Designing an antibody against ribosomal protein S17

How does an antibody grip a surface that is greasy in one place and charged in the next? Hydrophobic side chains favor burial, while charged groups and exposed backbone pay a price for losing water unless they find a polar partner. This site on ribosomal protein S17 from Acrasis kona presents all of these to the binder, an antibody Fv.

Target sequence: MTNQRTSLIGRTLNILYKNYRGVVEKRRITIMSTFEGKTEYHPTHQQFIKAHYHERNDTRDFAVDDIIQFEFEEE

Starting design: VH: EVQLVESGGGLVQPGGSLRLSCAASGFTIIIYAMSWVRQAPGKGLEWVSVIDMDGNTNYADSVKGRFTISRHNSKNTLYLQMNSLRAEDTAVYYCARRYKNALVWGQGTTVTVSS VL: DIVMTQSPSFLSASVGDRVTITCRASQGIDSTLVAWYQQKPGKAPKLLIYAASILHSGVPSRFSGSGSGTEFTLTISSLQPEDFATYYCQQYRSGNIVTFGQGTKLEIK

Predicted structure:
């Protein structure tokens, strides 16, 4: 029986992400939660992933629309 | 290039079942809100169902208890299981992705529920 | 529930005309959640306007959107032959739920 995973919380992704200045970089994130709203850097209502950002060892909000590509890390 | 390709439509009798598929390419569906939207012949657009990145689902009242949205992440495919089909379920069914608070649409697959 | 009501439901116009289609929400909505689509027979809808007023890439500048609160408009400044189609407004609601207007069919006079 094949059962697909329905939640990303706790998963680690390697994403290709475009920041608010348009700079594209790879980032390693572990998903903590999701929300809709606005942030300091994204004044339009949209979808976000709140995640642990491993390269900086802090928590950040990533706009879903700005994720260009991603891959799961093996668990 | 983002593409959404629906399949699985066909002719089915009232009370029957079908499963629709939507194969996505150019993006990975798991982090996006993915919807089904339908359009009966000569009628307007009707939102049917959504699954979000957390796996939470919502359904239009007209299909609750009969339709189930799901996804298969490794196949990058969205599904709509349709049970207890009725004549009023006859429509073109579109797969769609939330982007910029709008929808990016597939080309649709036709479901006809008729004796 | 937020209901989107379009007016008019049907519009007959000539090439070169300026046309305006109105979408009214039953409650105030954030304009960034509003979109407009064009649909031709046998085709999937195409995005015209998102966030109430921003043109989608490749959409001709004769299309414009405006509005806030409960009233949103789509305007075509000078109607072209390829613009005869059905137009839908749409909003996103919480829970990723989508509500559409009932549509406006724009036909050649």
């Amino acid at each position: 029986m094949t059962n697909q995973r329905t939640s990303l919380i706790g998963r680690t992704l390697n994403i290709l992400y475009k920041n608010y200045r348009g700079v594209v970089e790879k980032r390693r994130i572990t998903i903590m939660s999701t929300f809709e709203g606005k942030t300091e850097y994204h004044p339009t209502h949209q979808q976000f992933i709140k995640a642990h950002y491993h390269e900086r060892n802090d928590t950040r909000d990533f706009a879903v629309d700005d994720i260009i590509q991603f891959e799961f890390e093996e668990e | 290039e983002v593409q959404l390709v629906e399949s699985g439509g066909g002719l089915v009798q009232p009370g029957g079942s079908l499963r629709l598929s939507c194969a996505a390419s150019g993006f990975t569906i798991i982090i996006y809100a993915m919807s089904w939207v339908r359009q009966a012949p000569g009628k307007g657009l009707e939102w049917v169902s959504v699954i979000d990145m957390d796996g939470n689902t919502n359904y239009a009242d007209s299909v609750k208890g009969r339709f189930t949205i799901s996804r298969h992440n490794s196949k990058n495919t969205l599904y709509l299981q349709m049970n207890s089909l009725r004549a009023e379920d006859t429509a073109v069914y579109y797969c769609a992705r939330r982007y910029k608070n709008a929808l990016v649409w597939g080309q649709g697959t036709t479901v006809t529920v008729s004796s | 529930d937020i209901v989107m009501t379009q007016s008019p439901s049907f519009l007959s116009a000539s090439v070169g005309d300026r046309v305006t289609i109105t979408c009214r929400a039953s409650q105030g909505i954030d304009s960034t959640l509003v979109a407009w689509y064009q649909q031709k027979p046998g085709k999937a809808p195409k995005l015209l306007i998102y966030a109430a007023s921003i043109l989608h890439s490749g959409v001709p500048s004769r299309f414009s959107g405006s509005g806030s609160g409960t009233e949103f408009t789509l305007t075509i400044s000078s109607l072209q032959p390829e613009d005869f189609a059905t137009y839908y407004c749409q909003q996103y609601r919480s829970g990723n739920i989508v509500t559409f207007g009932q549509g406006t069919k724009l036909e050649i006079k």

Every structure and binding outcome here comes from computation rather than experiment. Numbering runs sequentially along each chain, and binder residues are marked VH or VL.

At the start, VH I30, I31 and M53 cover a hydrophobic patch that includes target L8, I49, I67, F70 and F72. CDR-H3 and the VL loops face a more polar region around target E36, K38, H45 and D65. Each trial changes the current lead, the best design so far, and is compared with it.

Trial 1. VL D30->H replaces a CDR-L1 aspartate that forms a salt bridge with target K38. In this variant, the binder's predicted hold on the target is weaker. The histidine only grazes K38, probably because a mostly neutral ring cannot reproduce the attraction between a carboxylate and a lysine.

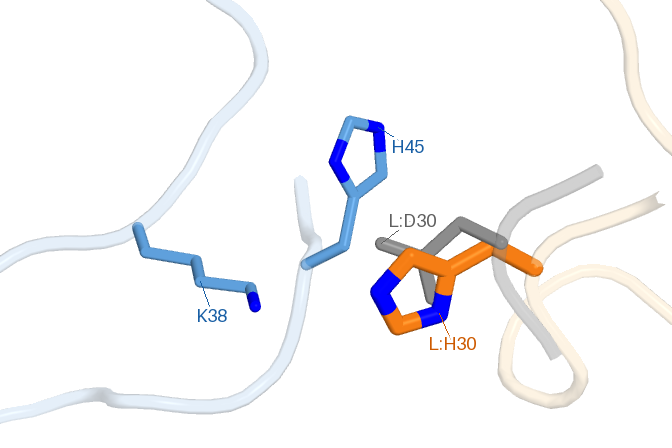
VL D30->H beside target K38 and H45, with the old side chain in gray, the new one in orange and target residues in blue. In every panel, a dashed line is a polar contact in that particular model; the text follows the consensus of the predictions, so the two can differ.

Trial 2. VH Y32->H alters a CDR-H1 tyrosine that rests against target V64 and hydrogen bonds to the backbone of target I67. In the model, the change seems not to matter for binding. The histidine loses that bond and hardly reaches V64, but VH M53 picks up contact with V64, which may compensate. The starting design remains the current lead.

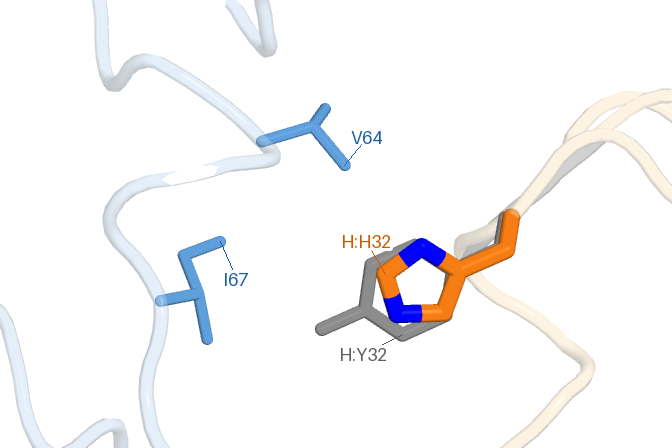
VH Y32->H with target V64 and I67.

Trial 3. VH Y32->V/D54->L changes the same tyrosine along with a CDR-H2 aspartate that touches and hydrogen bonds to target T34. The pair is predicted to weaken binding. The valine makes little contact with target V64, which VH M53 again meets, and the leucine lies against target I9 instead of T34. Losing hydrogen bonds in both loops may explain the result, though their shares cannot be separated.

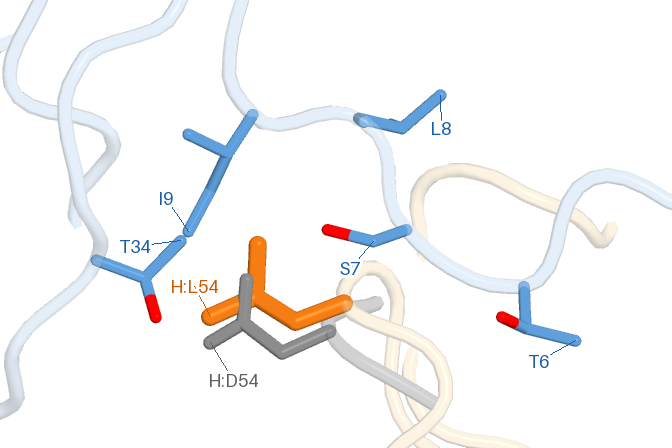
VH D54->L with target L8, I9 and T34.

Trial 4. VH R98->Y/VL L33->Y puts tyrosines into CDR-H3 and CDR-L1. The arginine forms a salt bridge with target E36 and leans on target Q47, while the leucine touches target H45. With these changes, the modelled grip is far weaker. The binder cannot be placed reliably, so its new contacts are unknown. A lost charge pair and crowding by the rings are both plausible causes.

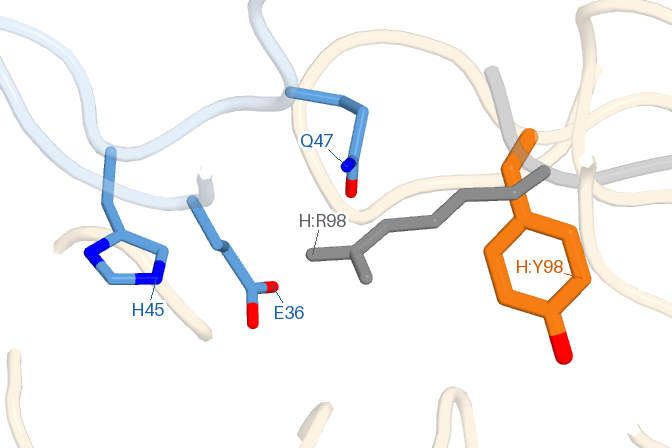
VH R98->Y with target E36, H45 and Q47.

Trial 5. VH Y32->D/VL D30->Q replaces the tyrosine that contacts target V64 and I67 and the aspartate paired with target K38. This seems to hurt predicted binding severely, and no dependable arrangement of the complex emerges. Glutamine cannot preserve the salt bridge, and the new aspartate may be uncomfortable near hydrophobic V64 and acidic D65 on the target.

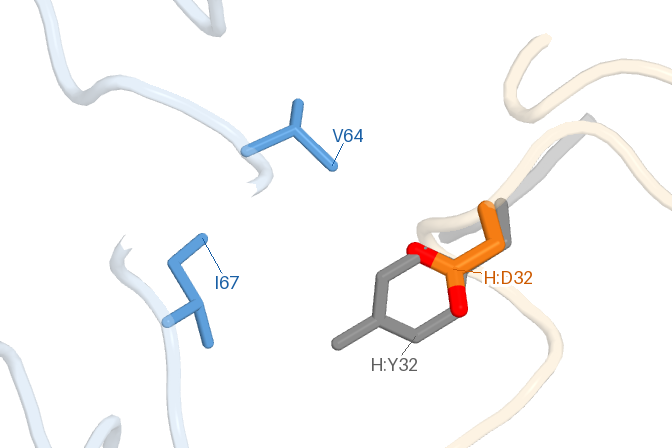
VH Y32->D with target V64 and I67.

Trial 6. VH D54->H swaps out the aspartate that hydrogen bonds to target T34. It has essentially no effect on computed binding and is not kept. Histidine preserves that bond and also touches target I9, suggesting that a negative charge is unnecessary here. Elsewhere, VL T32 gains a bond to the target H45 backbone, while VH I31 leaves target L8 and VH R71 loses its bond to the target T6 backbone.

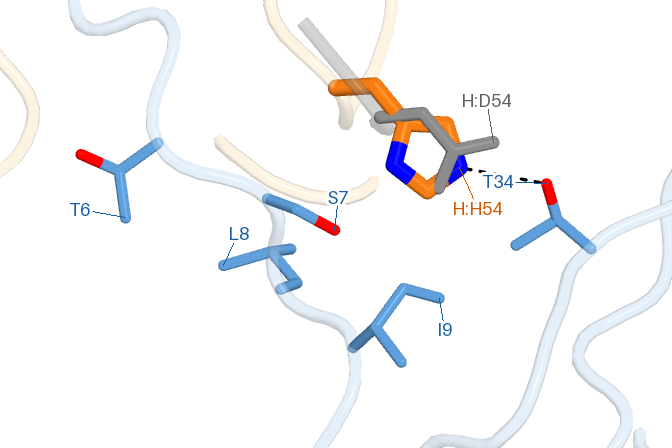
VH D54->H with target L8, I9 and T34.

Trial 7. VH R98->I/VL T32->N changes the arginine paired with target E36 and a CDR-L1 threonine lying against target T44. The variant's expected hold on the target is much weaker. Its position is too uncertain to read contacts from. As in trial 4, E36 loses its positive partner, which is a likely cause, although the VL change could also contribute.

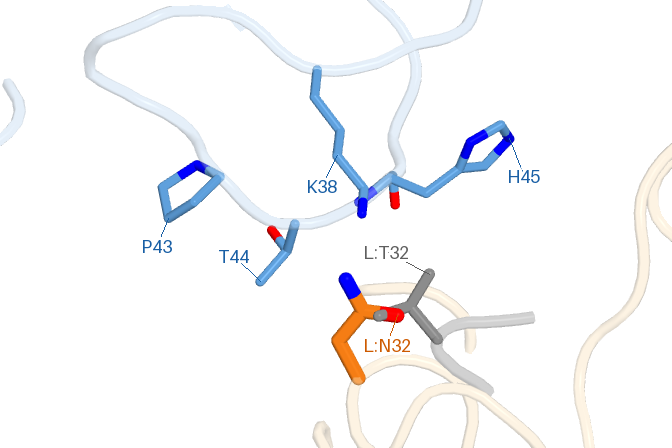
VL T32->N with target K38, P43, T44 and H45.

Trial 8. VH R98->Q/N101->S replaces that arginine and a CDR-H3 asparagine that hydrogen bonds to the backbone of target H45. By the prediction, this appears to hurt binding. Glutamine stays against target Q47 but loses the salt bridge, and serine scarcely meets H45. New contacts elsewhere, including VH K100 with target Q46, apparently do not make up for the missing polar interactions.

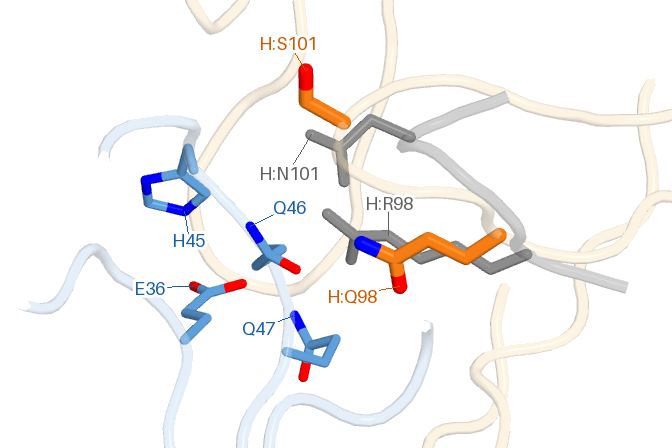
VH R98->Q/N101->S with target E36, H45, Q46 and Q47.

Trial 9. VH G55->S/Y99->F changes a CDR-H2 glycine that just brushes target T6 and a CDR-H3 tyrosine that rests on target D65. Predicted binding is about the same, so the starting design stays. Serine only skims target Q4 and T6, and VH R71 loses its bond to the T6 backbone. Phenylalanine keeps the D65 contact, suggesting that the tyrosine's hydroxyl adds little.

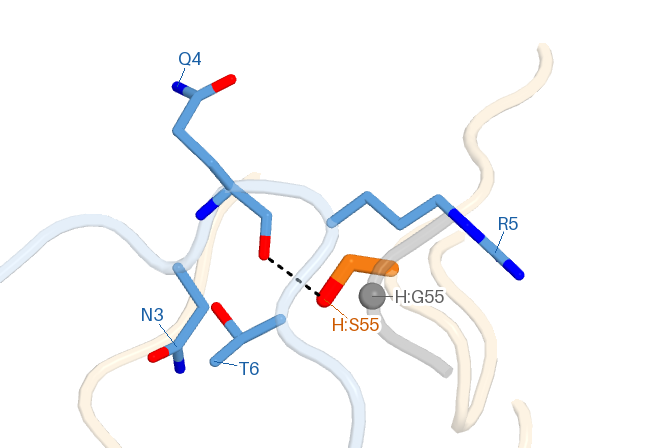
VH G55->S with target N3, Q4, R5 and T6.

Trial 10. VL V98->Y enlarges a CDR-L3 residue that has no consistent contact with the target. In this variant the predicted hold is stronger, and it becomes the current lead. The tyrosine makes no lasting contact either, but VL Y92 now touches and hydrogen bonds to target E36, and VH K100 settles against target D65. The contacts of VH R71 with target T6, VH Y99 with target D65 and VL N96 with target Q47 fade. The benefit is probably indirect, with the larger ring repositioning nearby loops.

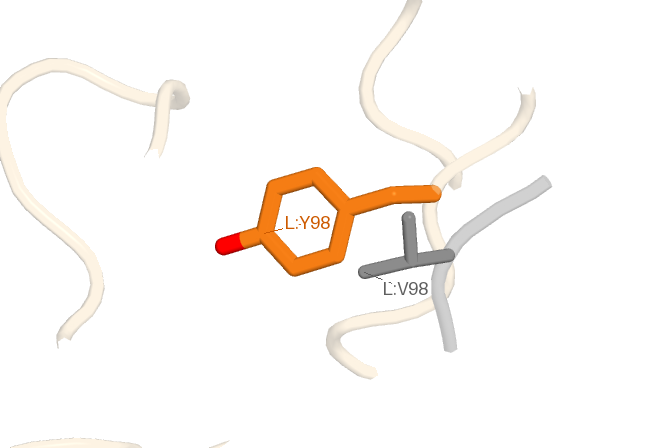
VL V98->Y, with no target residue near enough to draw.

Trial 11. VH I30->L/R98->P changes a CDR-H1 isoleucine nestled against target L8, F70 and F72, plus the arginine paired with target E36. The combination seems to do great harm to modelled binding. Leucine keeps L8 and F72 but loses F70, while proline gives up the salt bridge and only grazes target D65. Proline may also distort CDR-H3, though neither change is tested alone.

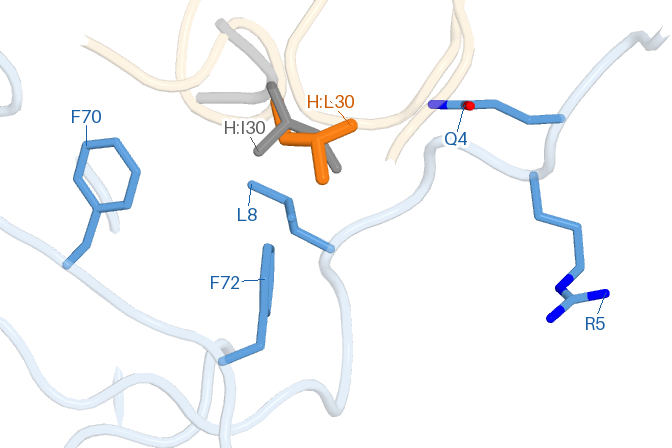
VH I30->L with target L8, F70 and F72.

Trial 12. VH Y32->K/R98->K puts lysines in place of the tyrosine against target V64 and the arginine paired with target E36. Together they weaken predicted binding. Yet VH K98 keeps the salt bridge, and VH K32 touches V64 while adding a salt bridge to target D65. The contacts do not explain the decline, a reminder that an extra charge pair does not guarantee a better design.

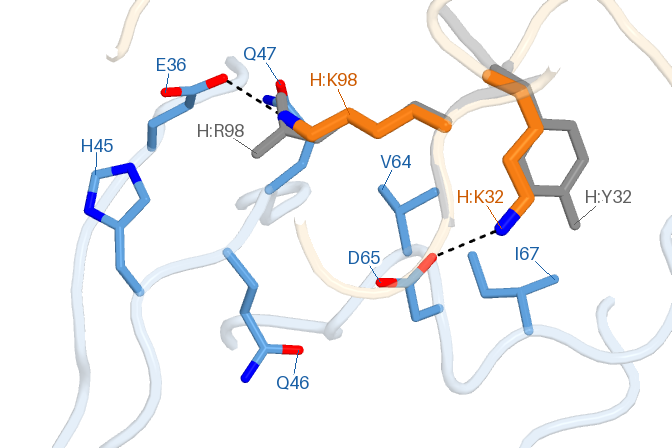
VH Y32->K/R98->K with target E36, V64 and D65.

Trial 13. VH T28->R/Y32->H changes the CDR-H1 residues that lie against target F70 and V64, respectively. The binder's computed hold is stronger, and both changes join VL Y98 in the current lead. Arginine stays on F70, while histidine hardly touches V64. VH D54 gains close contact with target T34, and VH I31 loses target L8. Because the histidine alone is neutral in trial 2, the long arginine is the likelier contributor, although that comparison involves an earlier lead.

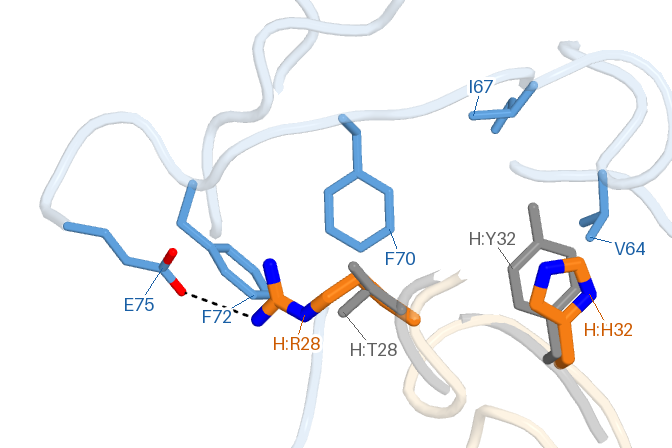
VH T28->R/Y32->H with target V64, I67, F70, F72 and E75.

Trial 14. VL N96->T replaces a CDR-L3 asparagine that now has only glancing contact with target E36. The change looks harmful to binding in the model. Threonine is just as marginal at E36, and VH D54 loses its close contact with target T34. The local contacts offer no clear explanation, though a beta-branched residue might alter the loop's shape.

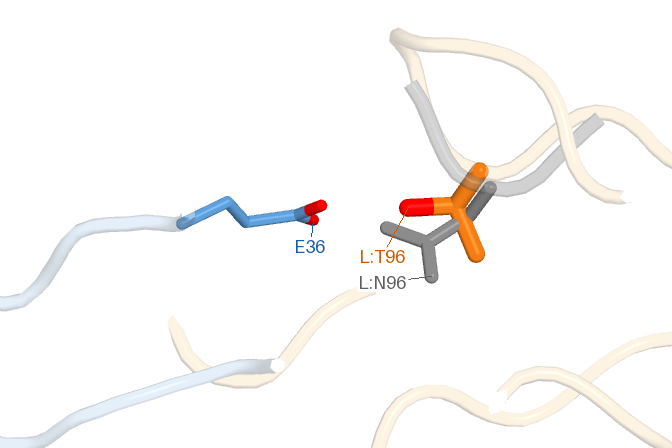
VL N96->T with target E36.

Trial 15. VH Y99->N removes a CDR-H3 ring that only brushes target D65 in the current lead. It is predicted to weaken binding. Asparagine also brushes D65, and the framework residues VH H72 and N73 even gain hydrogen bonds to target Q4, so the contacts do not account for the result. Since phenylalanine is tolerated in trial 9, an aromatic ring may help support the loop.

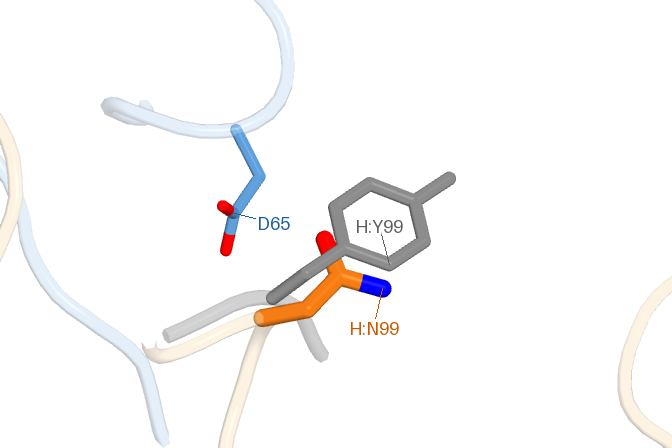
VH Y99->N with target D65.

Trial 16. VH G55->N adds a side chain to the CDR-H2 glycine, now at the fringe of target R5. The variant's predicted hold is essentially unchanged, and the current lead stays. Asparagine makes only a faint contact with target T6. Like the earlier serine, it suggests that this edge has room for a small polar group but offers it little.

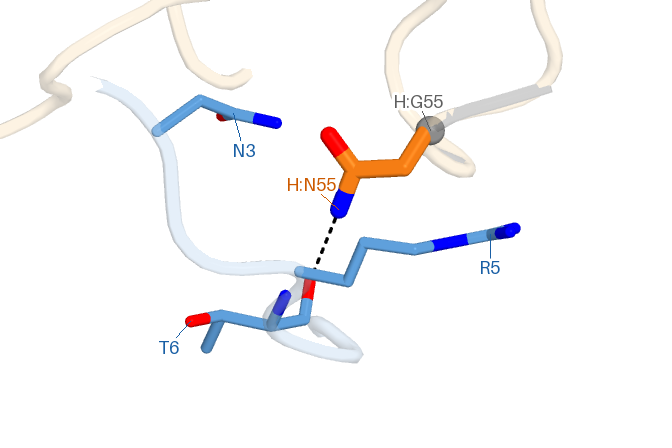
VH G55->N with target N3, R5 and T6.

Trial 17. VH G55->E/N101->A changes the same glycine near target R5 and the asparagine bonded to the backbone of target H45. The pair seems to help predicted binding greatly, and both changes enter the current lead. Alanine bonds to the H45 backbone through its own backbone, while glutamate lightly touches target N3 through T6. VH R28 gains a bond to the target F70 backbone, VH I31 meets target V64, and VH K100 meets target Q46. The small alanine may let CDR-H3 sit closer, and glutamate may be drawn toward the positive R5, but neither can be credited alone.

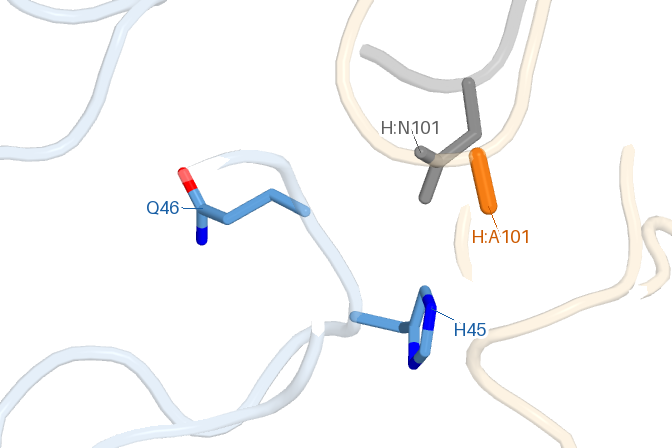
VH N101->A with target H45 and Q46.

Trial 18. VH R28->Y/VL Y92->N replaces the arginine that lies on target F70 and bonds to its backbone, and a CDR-L3 tyrosine that bonds to target E36 and touches both it and target H45. This sharply weakens computed binding, and neither change is kept. VH Y28 contacts target Q69 and F70 without the backbone bond, and VL N92 has no stable contact. VL G95 also loses its backbone bond to E36, and VH M53 leaves target L8. Losses on both sides of the interface probably add up.

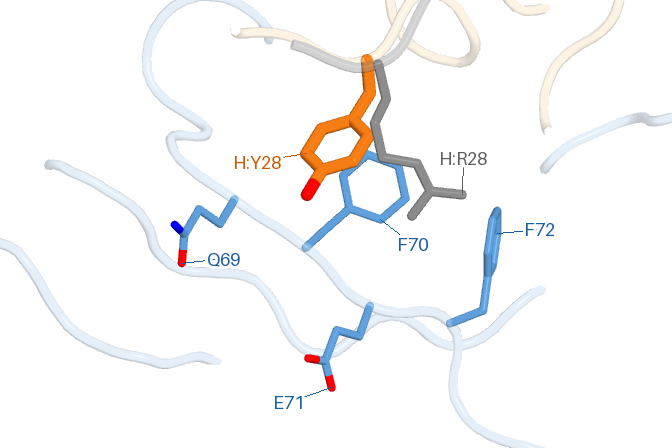
VH R28->Y with target Q69, F70, E71 and F72.

The best design overall comes from trial 17. It carries VH T28->R/Y32->H/G55->E/N101->A and VL V98->Y, and is predicted to bind far better than the starting design, with a confidently modelled interface.

Final design: VH: EVQLVESGGGLVQPGGSLRLSCAASGFRIIIHAMSWVRQAPGKGLEWVSVIDMDENTNYADSVKGRFTISRHNSKNTLYLQMNSLRAEDTAVYYCARRYKAALVWGQGTTVTVSS VL: DIVMTQSPSFLSASVGDRVTITCRASQGIDSTLVAWYQQKPGKAPKLLIYAASILHSGVPSRFSGSGSGTEFTLTISSLQPEDFATYYCQQYRSGNIYTFGQGTKLEIK

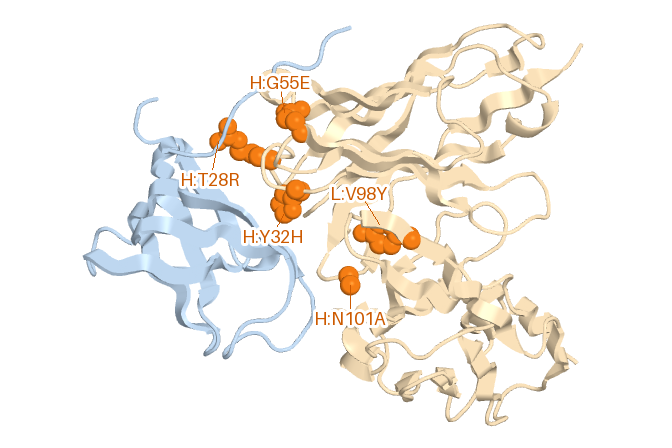
The whole final complex, with the target in pale blue, the binder in pale orange and side chains that differ from the start as orange spheres.

What does this target want from a binder? On the hydrophobic side, the predictions favor a design with nonpolar side chains at VH I30, I31 and M53 covering target L8, I49, V64, I67, F70 and F72. At the border, VH R28 offers both a long side chain against target F70 and a hydrogen bond to its backbone. VH position 54 suits a hydrogen bonding partner for target T34, either aspartate or histidine, and VH position 32 accepts tyrosine or histidine beside target V64.

On the polar side, they favor an acid at VL D30 for target K38, and VH R98 together with VL Y92 for target E36. The backbone of VH K100 bonds to target D65, and that of VH A101 to target H45. Alanine at that position is favored in combination with VH E55. Aromatic rings at VH Y99 and VL Y98 also appear useful, perhaps by shaping the loops.

The predictions argue against removing the charged partners of target E36 and K38, or trading the rings at VH 32, VH 99 and VL 92 for nonaromatic side chains. Every variant that replaces VH R98 fares worse, even with lysine. The evidence at VH 32, VH 98 and VL 92 comes from paired changes, so the blame is uncertain, but the favored course is to keep that arginine and those rings.